# Fitting a nanobody to ClpS

A tyrosine on a helix of ClpS, the bacterial adapter protein of the ATP-dependent Clp protease, touches two leucines and a valine from the CDR2 loop of our starting nanobody. The binder's CDR3 loop covers the neighboring surface.

Target sequence: MDPIRTRTAGFSAATIAPERTDAPEVEDRAGHDRGWNVVVWNDPVNLMSYVVLVFRRIFGYSEEKATRLMLEVHHEGRSIVSTAPREKAEIDCYTLHRYALWATIERA

Starting nanobody: QVQLVESGGGLVQAGGSLRLSCAASGFTVSEYTMGWYRQAPGKQRELVAAILLLGVAYYGDSVKGRFTISRGNAKNTVYLQMNSLSVEDTAVYYCARFPNTFGGFGSPEAYDYWGQGTQVTVSS

The two are predicted to dock like this:
């Protein structure tokens, strides 16, 4: 399941659970779990106000933040609109697809 | 079972108007982004208009200002009002449903159900 740039979020992340074995906590064994970026890509169809509404609906962002992220999508071609653990990022990506936006996830 | 049935096409004089209807069954049109596409002979299928969630509509540049997409409340139907028609609008018009898969609503490959199409012919 390639995390870098995929059009579909991975299925079930079979497990985030650590490999069991206990260990005194010196450093977190989930250190490679950097979280996942939810990326929205610019679409040939340009509907800036709709993108703002969707970002506010999905993420609860202020109009200011949603507009800034929308402008990044429009001007830079893409924007990292959220970073979250894999399961949440997959859900957010799916929700963005439901609103007909082009979205992927990638490791942060 | 999902079905989409277009109607309202026909022959019309340049400058005239037509209203297309897309009657849907098996799902509620207000819960999905719905699109109208058209395909002229020898050309690729192109997005004409889409009615998105949150009360927003998209129009292709060549039809903006002349066409209006809407939903019928109680009739589970999507409409395309086409005004000021020209010869370049001659095409088969298709209604399509956008599921919640990846890909933008401007990608015809992302739509899961299509109607059979209705012919619009604009005479000069």

All structures here, and all verdicts on whether binding rises, falls or holds, are computed rather than measured. Residues are numbered sequentially along each chain, not by an antibody scheme. Each trial makes one replacement in the working design, the best variant so far.

## 1. Tryptophan in place of Tyr58

The binder's Tyr58, in CDR2, rests against target Val45 and Leu47. True or false: tryptophan here makes a weaker binder?

Result: False; predicted binding barely shifts, and Tyr58 stays. Tryptophan touches the same residues, suggesting that either aromatic side chain can cover this nonpolar patch.

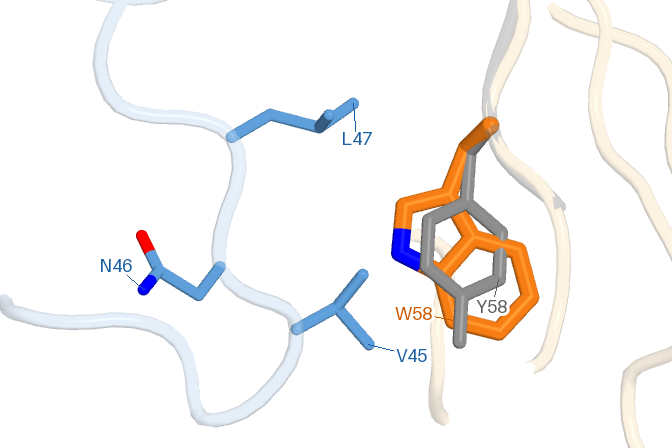
Tryptophan (orange) in place of Tyr58 (gray, overlaid on the new pose), with target Val45, Asn46 and Leu47 in blue. Here and below, any dashes link polar atoms that lie close in one sampled model; the text follows the consensus of the predictions, so the two can differ.

## 2. Methionine in place of Tyr58

Will methionine, replacing the binder's ring on target Val45 and Leu47, let it engage ClpS more strongly?

Result: No, far less strongly in the prediction. No reliable binding pose emerges. A flexible chain probably cannot supply the broad face of a ring.

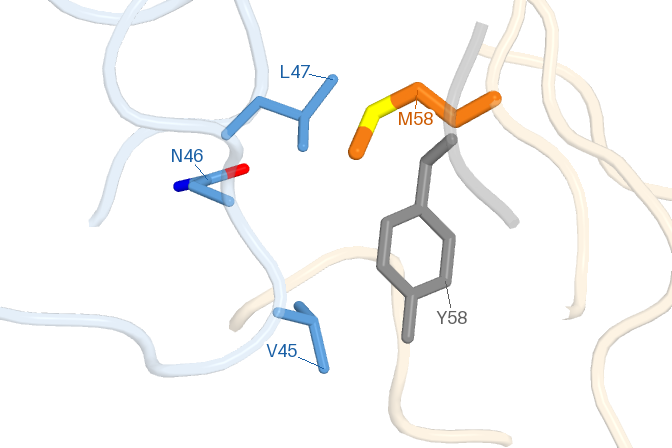
Methionine in place of Tyr58, beside target Val45, Asn46 and Leu47.

## 3. Proline in place of Asn100

In CDR3, Asn100 hydrogen-bonds to target Tyr94 and lies against both it and Arg98. What does proline do to the strength of the complex?

Result: It is predicted to strengthen it greatly, and Pro100 joins the working design. The hydrogen bond goes, but proline touches target His97 as well as Tyr94 and Arg98. Its ring restricts the backbone, which may hold the loop in a shape suited to this helix.

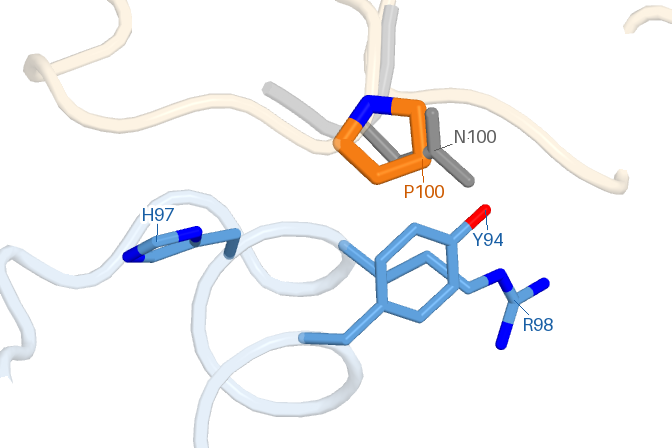
Proline in place of Asn100, with target Tyr94, His97 and Arg98.

## 4. Lysine in place of Phe98

Phe98 in CDR3 contacts target Ala100. Rank the lysine variant against the working design: which binds more strongly?

Result: The working design, according to the model. Lysine still reaches target Ala100, which gains a contact with binder Thr33 and a backbone hydrogen bond with binder Phe105. However, binder Glu31 loses its backbone hydrogen bond to target Arg98, and Pro100 leaves target His97. The phenyl ring may help organize these loops.

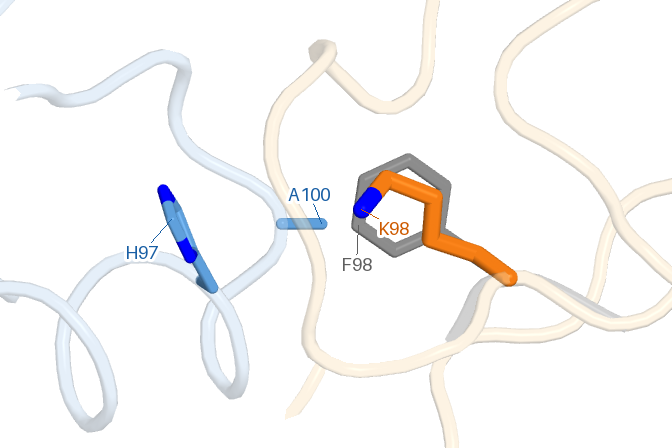
Lysine in place of Phe98, with target His97 and Ala100.

## 5. Asparagine in place of Pro99

CDR3's Pro99 only grazes target His97. Is binding impaired by asparagine here?

Result: Yes, predicted binding is severely impaired. Asparagine finds no lasting contact and the binder shifts, separating its Pro100 from target Tyr94 and Arg98, and its Phe102 from target Thr104. Pro99 probably serves to position its neighbors.

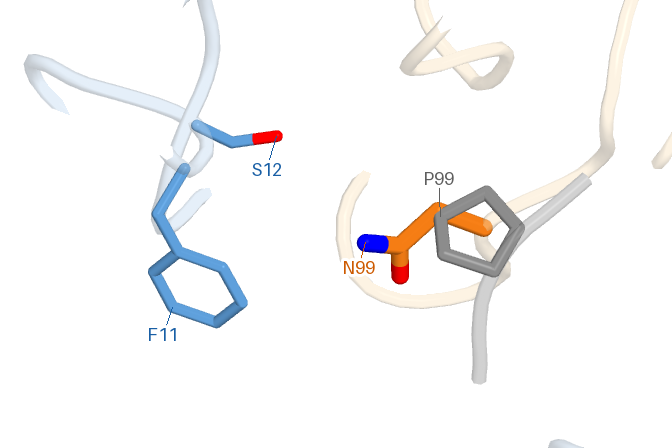
Asparagine in place of Pro99, with target Phe11 and Ser12.

## 6. Valine in place of Leu52

Leu52 in CDR2 leans on target Tyr50, the tyrosine introduced above. Is valine here beneficial, detrimental or neutral?

Result: Strongly detrimental to computed binding. The model cannot place this variant with confidence. Valine is also nonpolar, but may be too short to reach the ring.

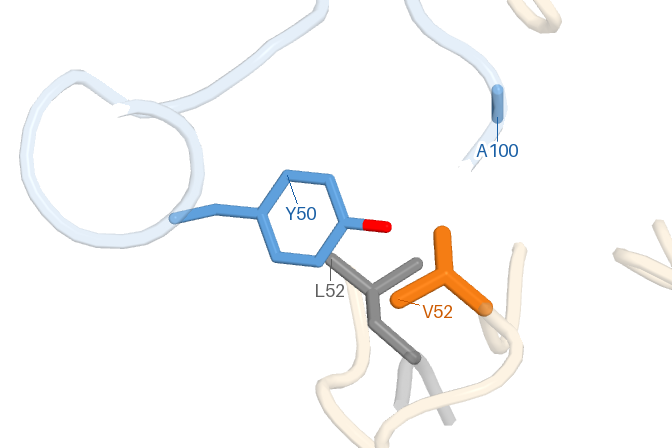
Valine in place of Leu52, near target Tyr50 and Ala100.

## 7. Tryptophan in place of Leu53

The binder's Leu53, in CDR2, sits against target Arg98 and Tyr99. True or false: tryptophan here weakens binding?

Result: True; it is expected to be far weaker. No dependable pose is found, perhaps because the double ring cannot fit where leucine does.

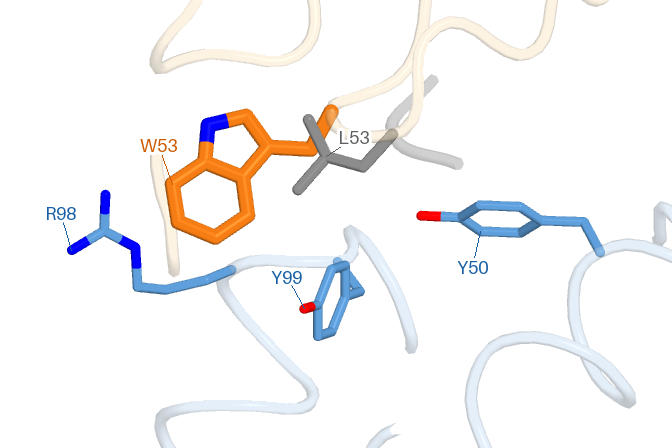
Tryptophan in place of binder Leu53, with target Tyr50, Arg98 and Tyr99.

## 8. Isoleucine in place of Pro100

The binder's Pro100 meets target Tyr94, His97 and Arg98. Will isoleucine let the nanobody hold on more strongly?

Result: No, the predicted hold is much weaker. Isoleucine keeps those partners and binder Thr33 gains target Ala100, so the contacts do not explain the drop. Losing proline's backbone constraint might.

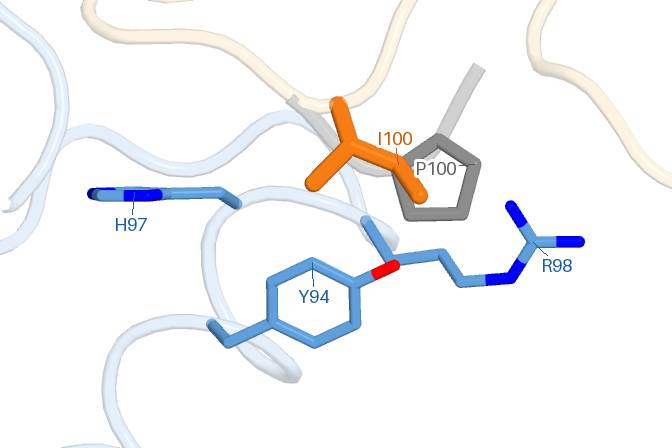
Isoleucine in place of Pro100, with target Tyr94, His97 and Arg98.

## 9. Phenylalanine in place of Leu54

CDR2's Leu54 nestles among the target's Leu53, Val54, Arg57 and Tyr99. What does phenylalanine do to the strength of the complex?

Result: It greatly weakens the modelled complex. The ring trades target Val54 for Tyr50, while binder Thr33 picks up target Ala100. This spot seems to suit a branched side chain better than a larger, flat one.

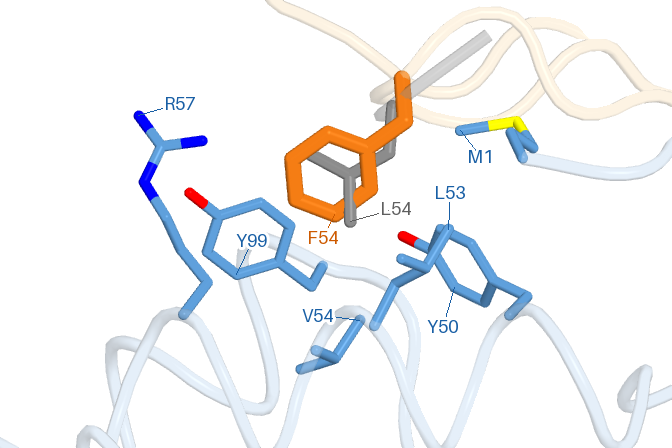
Phenylalanine in place of Leu54, among target Tyr50, Leu53, Val54, Arg57 and Tyr99.

## 10. Serine in place of Pro100

Serine replaces the binder's proline against target Tyr94, His97 and Arg98. Which binds more strongly, this variant or the working design?

Result: The working design, by a wide predicted margin. Serine retains only Arg98, although binder Thr33 now touches target Ala100 and binder Leu47 touches target Val45. The small polar residue likely sacrifices both packing and rigidity.

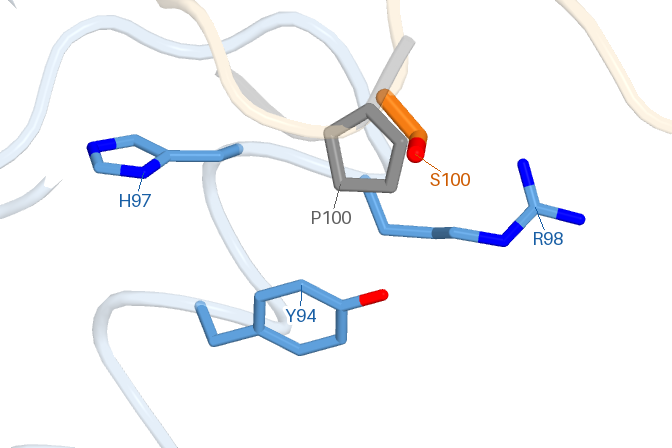
Serine in place of Pro100, with target Tyr94, His97 and Arg98.

## 11. Asparagine in place of Leu54

Return to binder Leu54, amid target Leu53, Val54, Arg57 and Tyr99. Does the similarly sized asparagine impair binding?

Result: Yes, drastically in the prediction, which offers no trustworthy pose. An amide would probably shed water here without finding enough hydrogen bonds in return.

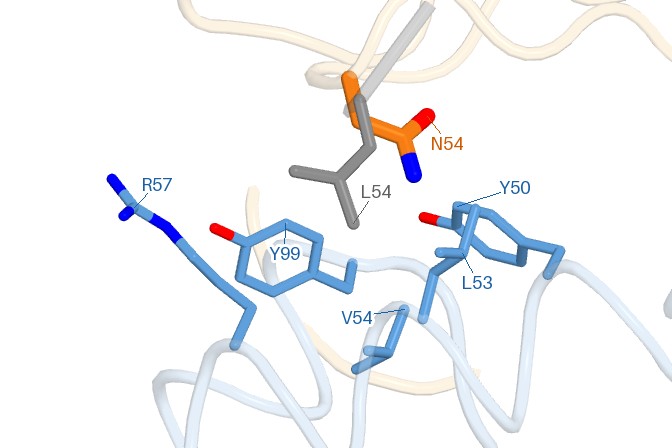
Asparagine in place of Leu54, overlaid on the earlier pose with target Tyr50, Leu53, Val54, Arg57 and Tyr99.

## 12. Tryptophan in place of Phe105

Phe105 in CDR3 touches target Val45, Asn46 and Ala100. Which label fits tryptophan here: beneficial, detrimental or neutral?

Result: Detrimental, as modelled. Its partners are unchanged and offer no explanation, though the larger ring may be harder to accommodate.

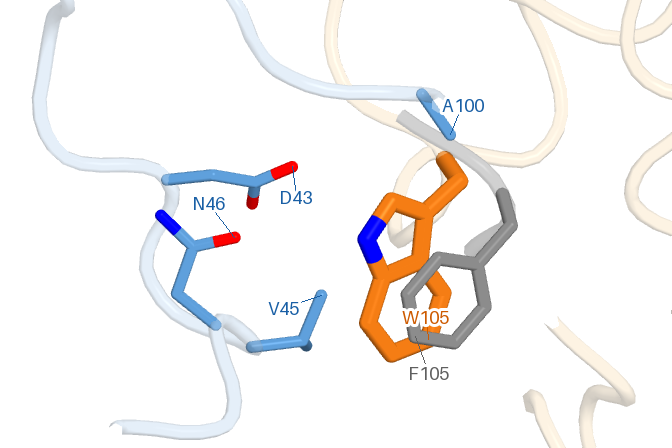
Tryptophan in place of Phe105, with target Asp43, Val45, Asn46 and Ala100.

## 13. Aspartate in place of Leu53

Aspartate puts a negative charge where binder Leu53 meets target Arg98 and Tyr99. True or false: the binder becomes weaker?

Result: True; predicted binding falls steeply, leaving no convincing pose. Nonpolar contact with the tyrosine and the arginine's stalk may matter more than a possible salt bridge.

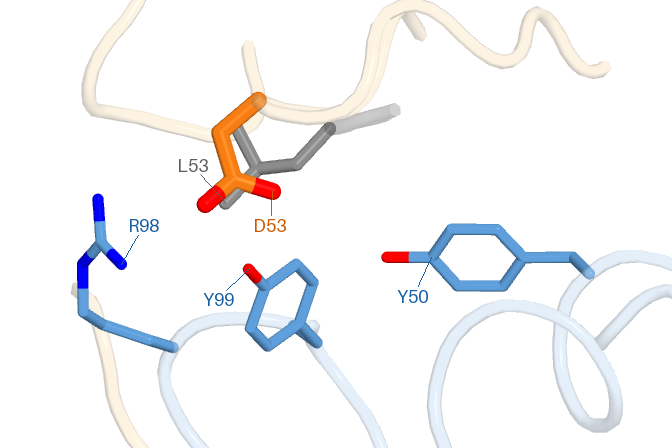
Aspartate in place of binder Leu53, overlaid on the earlier pose with target Tyr50, Arg98 and Tyr99.

## 14. Glutamate in place of Leu53

Glutamate carries the same charge on a longer arm. Replacing that leucine beside target Arg98 and Tyr99, will it let the binder engage more strongly?

Result: No, far less strongly by computation, and the pose is again uncertain. Extra reach apparently cannot offset putting a charge in leucine's place.

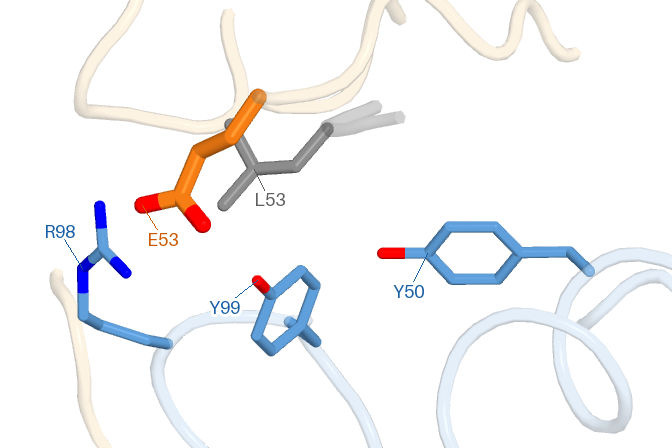
Glutamate in place of binder Leu53, overlaid on the earlier pose with target Tyr50, Arg98 and Tyr99.

## 15. Valine in place of Thr33

Thr33 in CDR1 just brushes target Arg98 and Ala100. How does valine affect the strength of the complex?

Result: It strengthens the predicted complex, and Val33 joins Pro100 in the working design. Valine settles against target Ala100. Exchanging a hydroxyl for a methyl preserves the shape and likely suits alanine's nonpolar surface better.

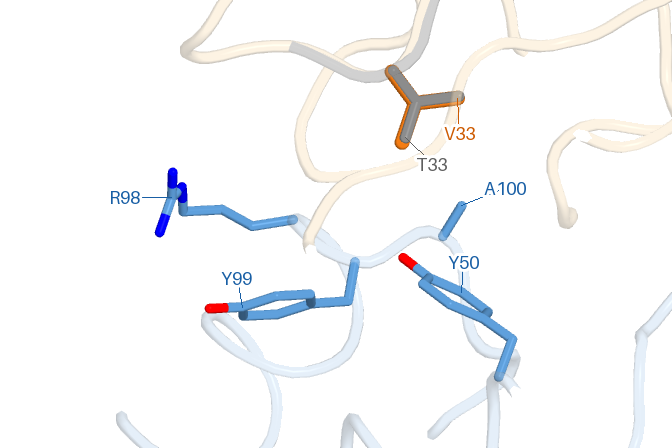
Valine in place of Thr33, with target Tyr50, Arg98, Tyr99 and Ala100.

## 16. Isoleucine in place of Phe105

The binder's Phe105 now rests on target Val45 and Ala100. Which ranks as the stronger binder, the isoleucine variant or the working design?

Result: The variant appears stronger in the model and becomes the working design. Isoleucine keeps only Val45, while binder Phe102 gains target Ala103. A smaller side chain may let CDR3 seat more comfortably.

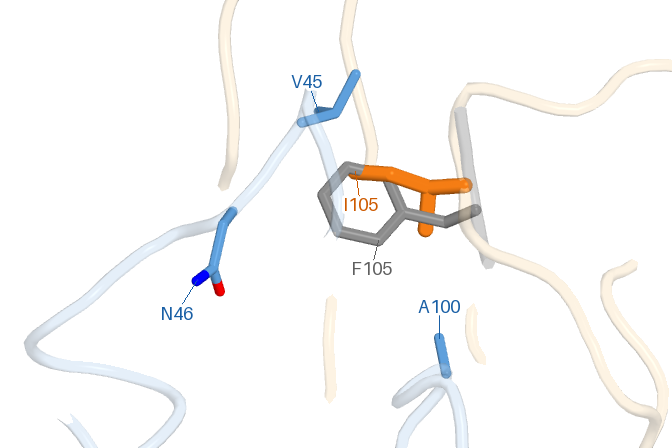
Isoleucine in place of Phe105, with target Val45, Asn46 and Ala100.

## 17. Methionine in place of Pro100

The binder's Pro100 still spans target Tyr94, His97 and Arg98. Is binding impaired by methionine here?

Result: Yes, computed binding suffers heavily. Methionine keeps only Arg98. Binder Ile105 gains a backbone hydrogen bond to target Asp43, but binder Phe102 loses target Ala103. Again, the loop seems to depend on proline's constraint.

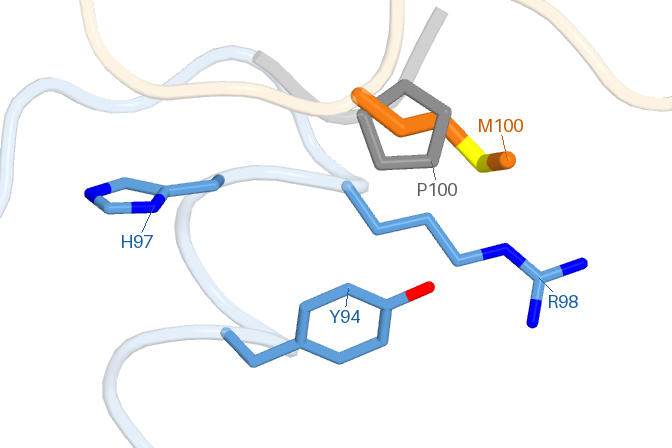
Methionine in place of Pro100, with target Tyr94, His97 and Arg98.

## 18. Leucine in place of Phe98

The binder's Phe98 lies against target Ala100. Would you call leucine here beneficial, detrimental or neutral?

Result: Highly detrimental, the model predicts. Leucine still touches Ala100, so that contact cannot account for the loss. Since lysine also fares worse, the ring's shape may matter more than nonpolar character alone.

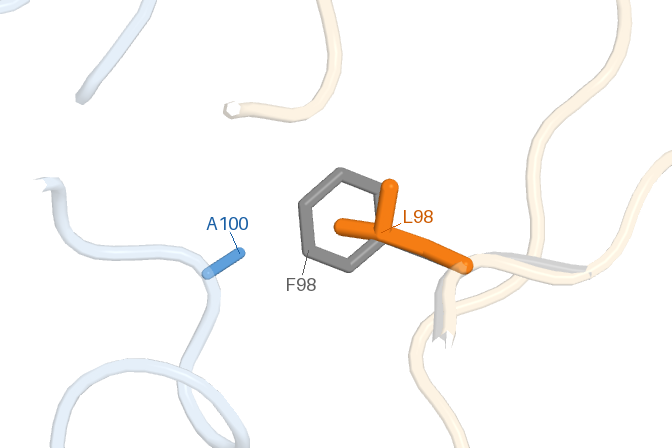
Leucine in place of Phe98, beside target Ala100.

## What ClpS wants from a binder

The best design carries valine in place of Thr33, proline in place of Asn100 and isoleucine in place of Phe105. It is predicted to bind far better than the start, with a confidently modelled interface.

Final sequence: QVQLVESGGGLVQAGGSLRLSCAASGFTVSEYVMGWYRQAPGKQRELVAAILLLGVAYYGDSVKGRFTISRGNAKNTVYLQMNSLSVEDTAVYYCARFPPTFGGIGSPEAYDYWGQGTQVTVSS

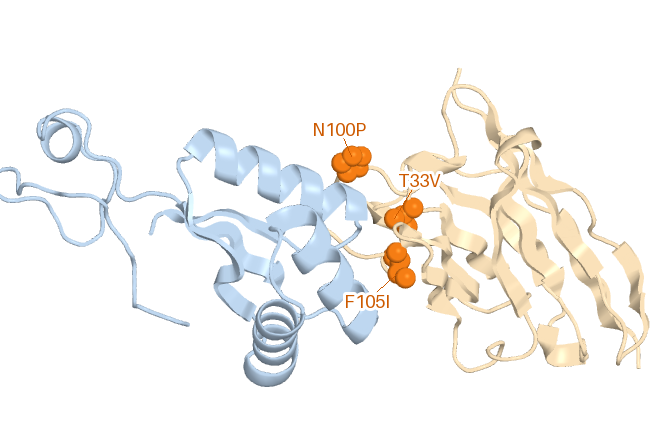
The final complex, with ClpS pale blue, the binder pale orange and its Val33, Pro100 and Ile105 side chains as orange spheres.

The predictions favor a closely fitted, largely nonpolar surface. In CDR2, they favor leucines at 52, 53 and 54, against the target helices bearing Tyr50 and Tyr99, and an aromatic residue at 58 over target Val45 and Leu47. In CDR1, valine at 33 suits target Ala100.

In CDR3, they favor phenylalanine at 98, prolines at 99 and 100, probably to shape the loop, and the compact isoleucine at 105 beside target Val45. Binder Val56 and Phe102 also make contacts, but no trial varies them.

The same predictions argue against shortening binder position 52, placing acids or a bulky ring at 53, and putting a ring or an amide at 54. They also discourage removing the rings at 58 and 98, replacing either proline, or enlarging 105.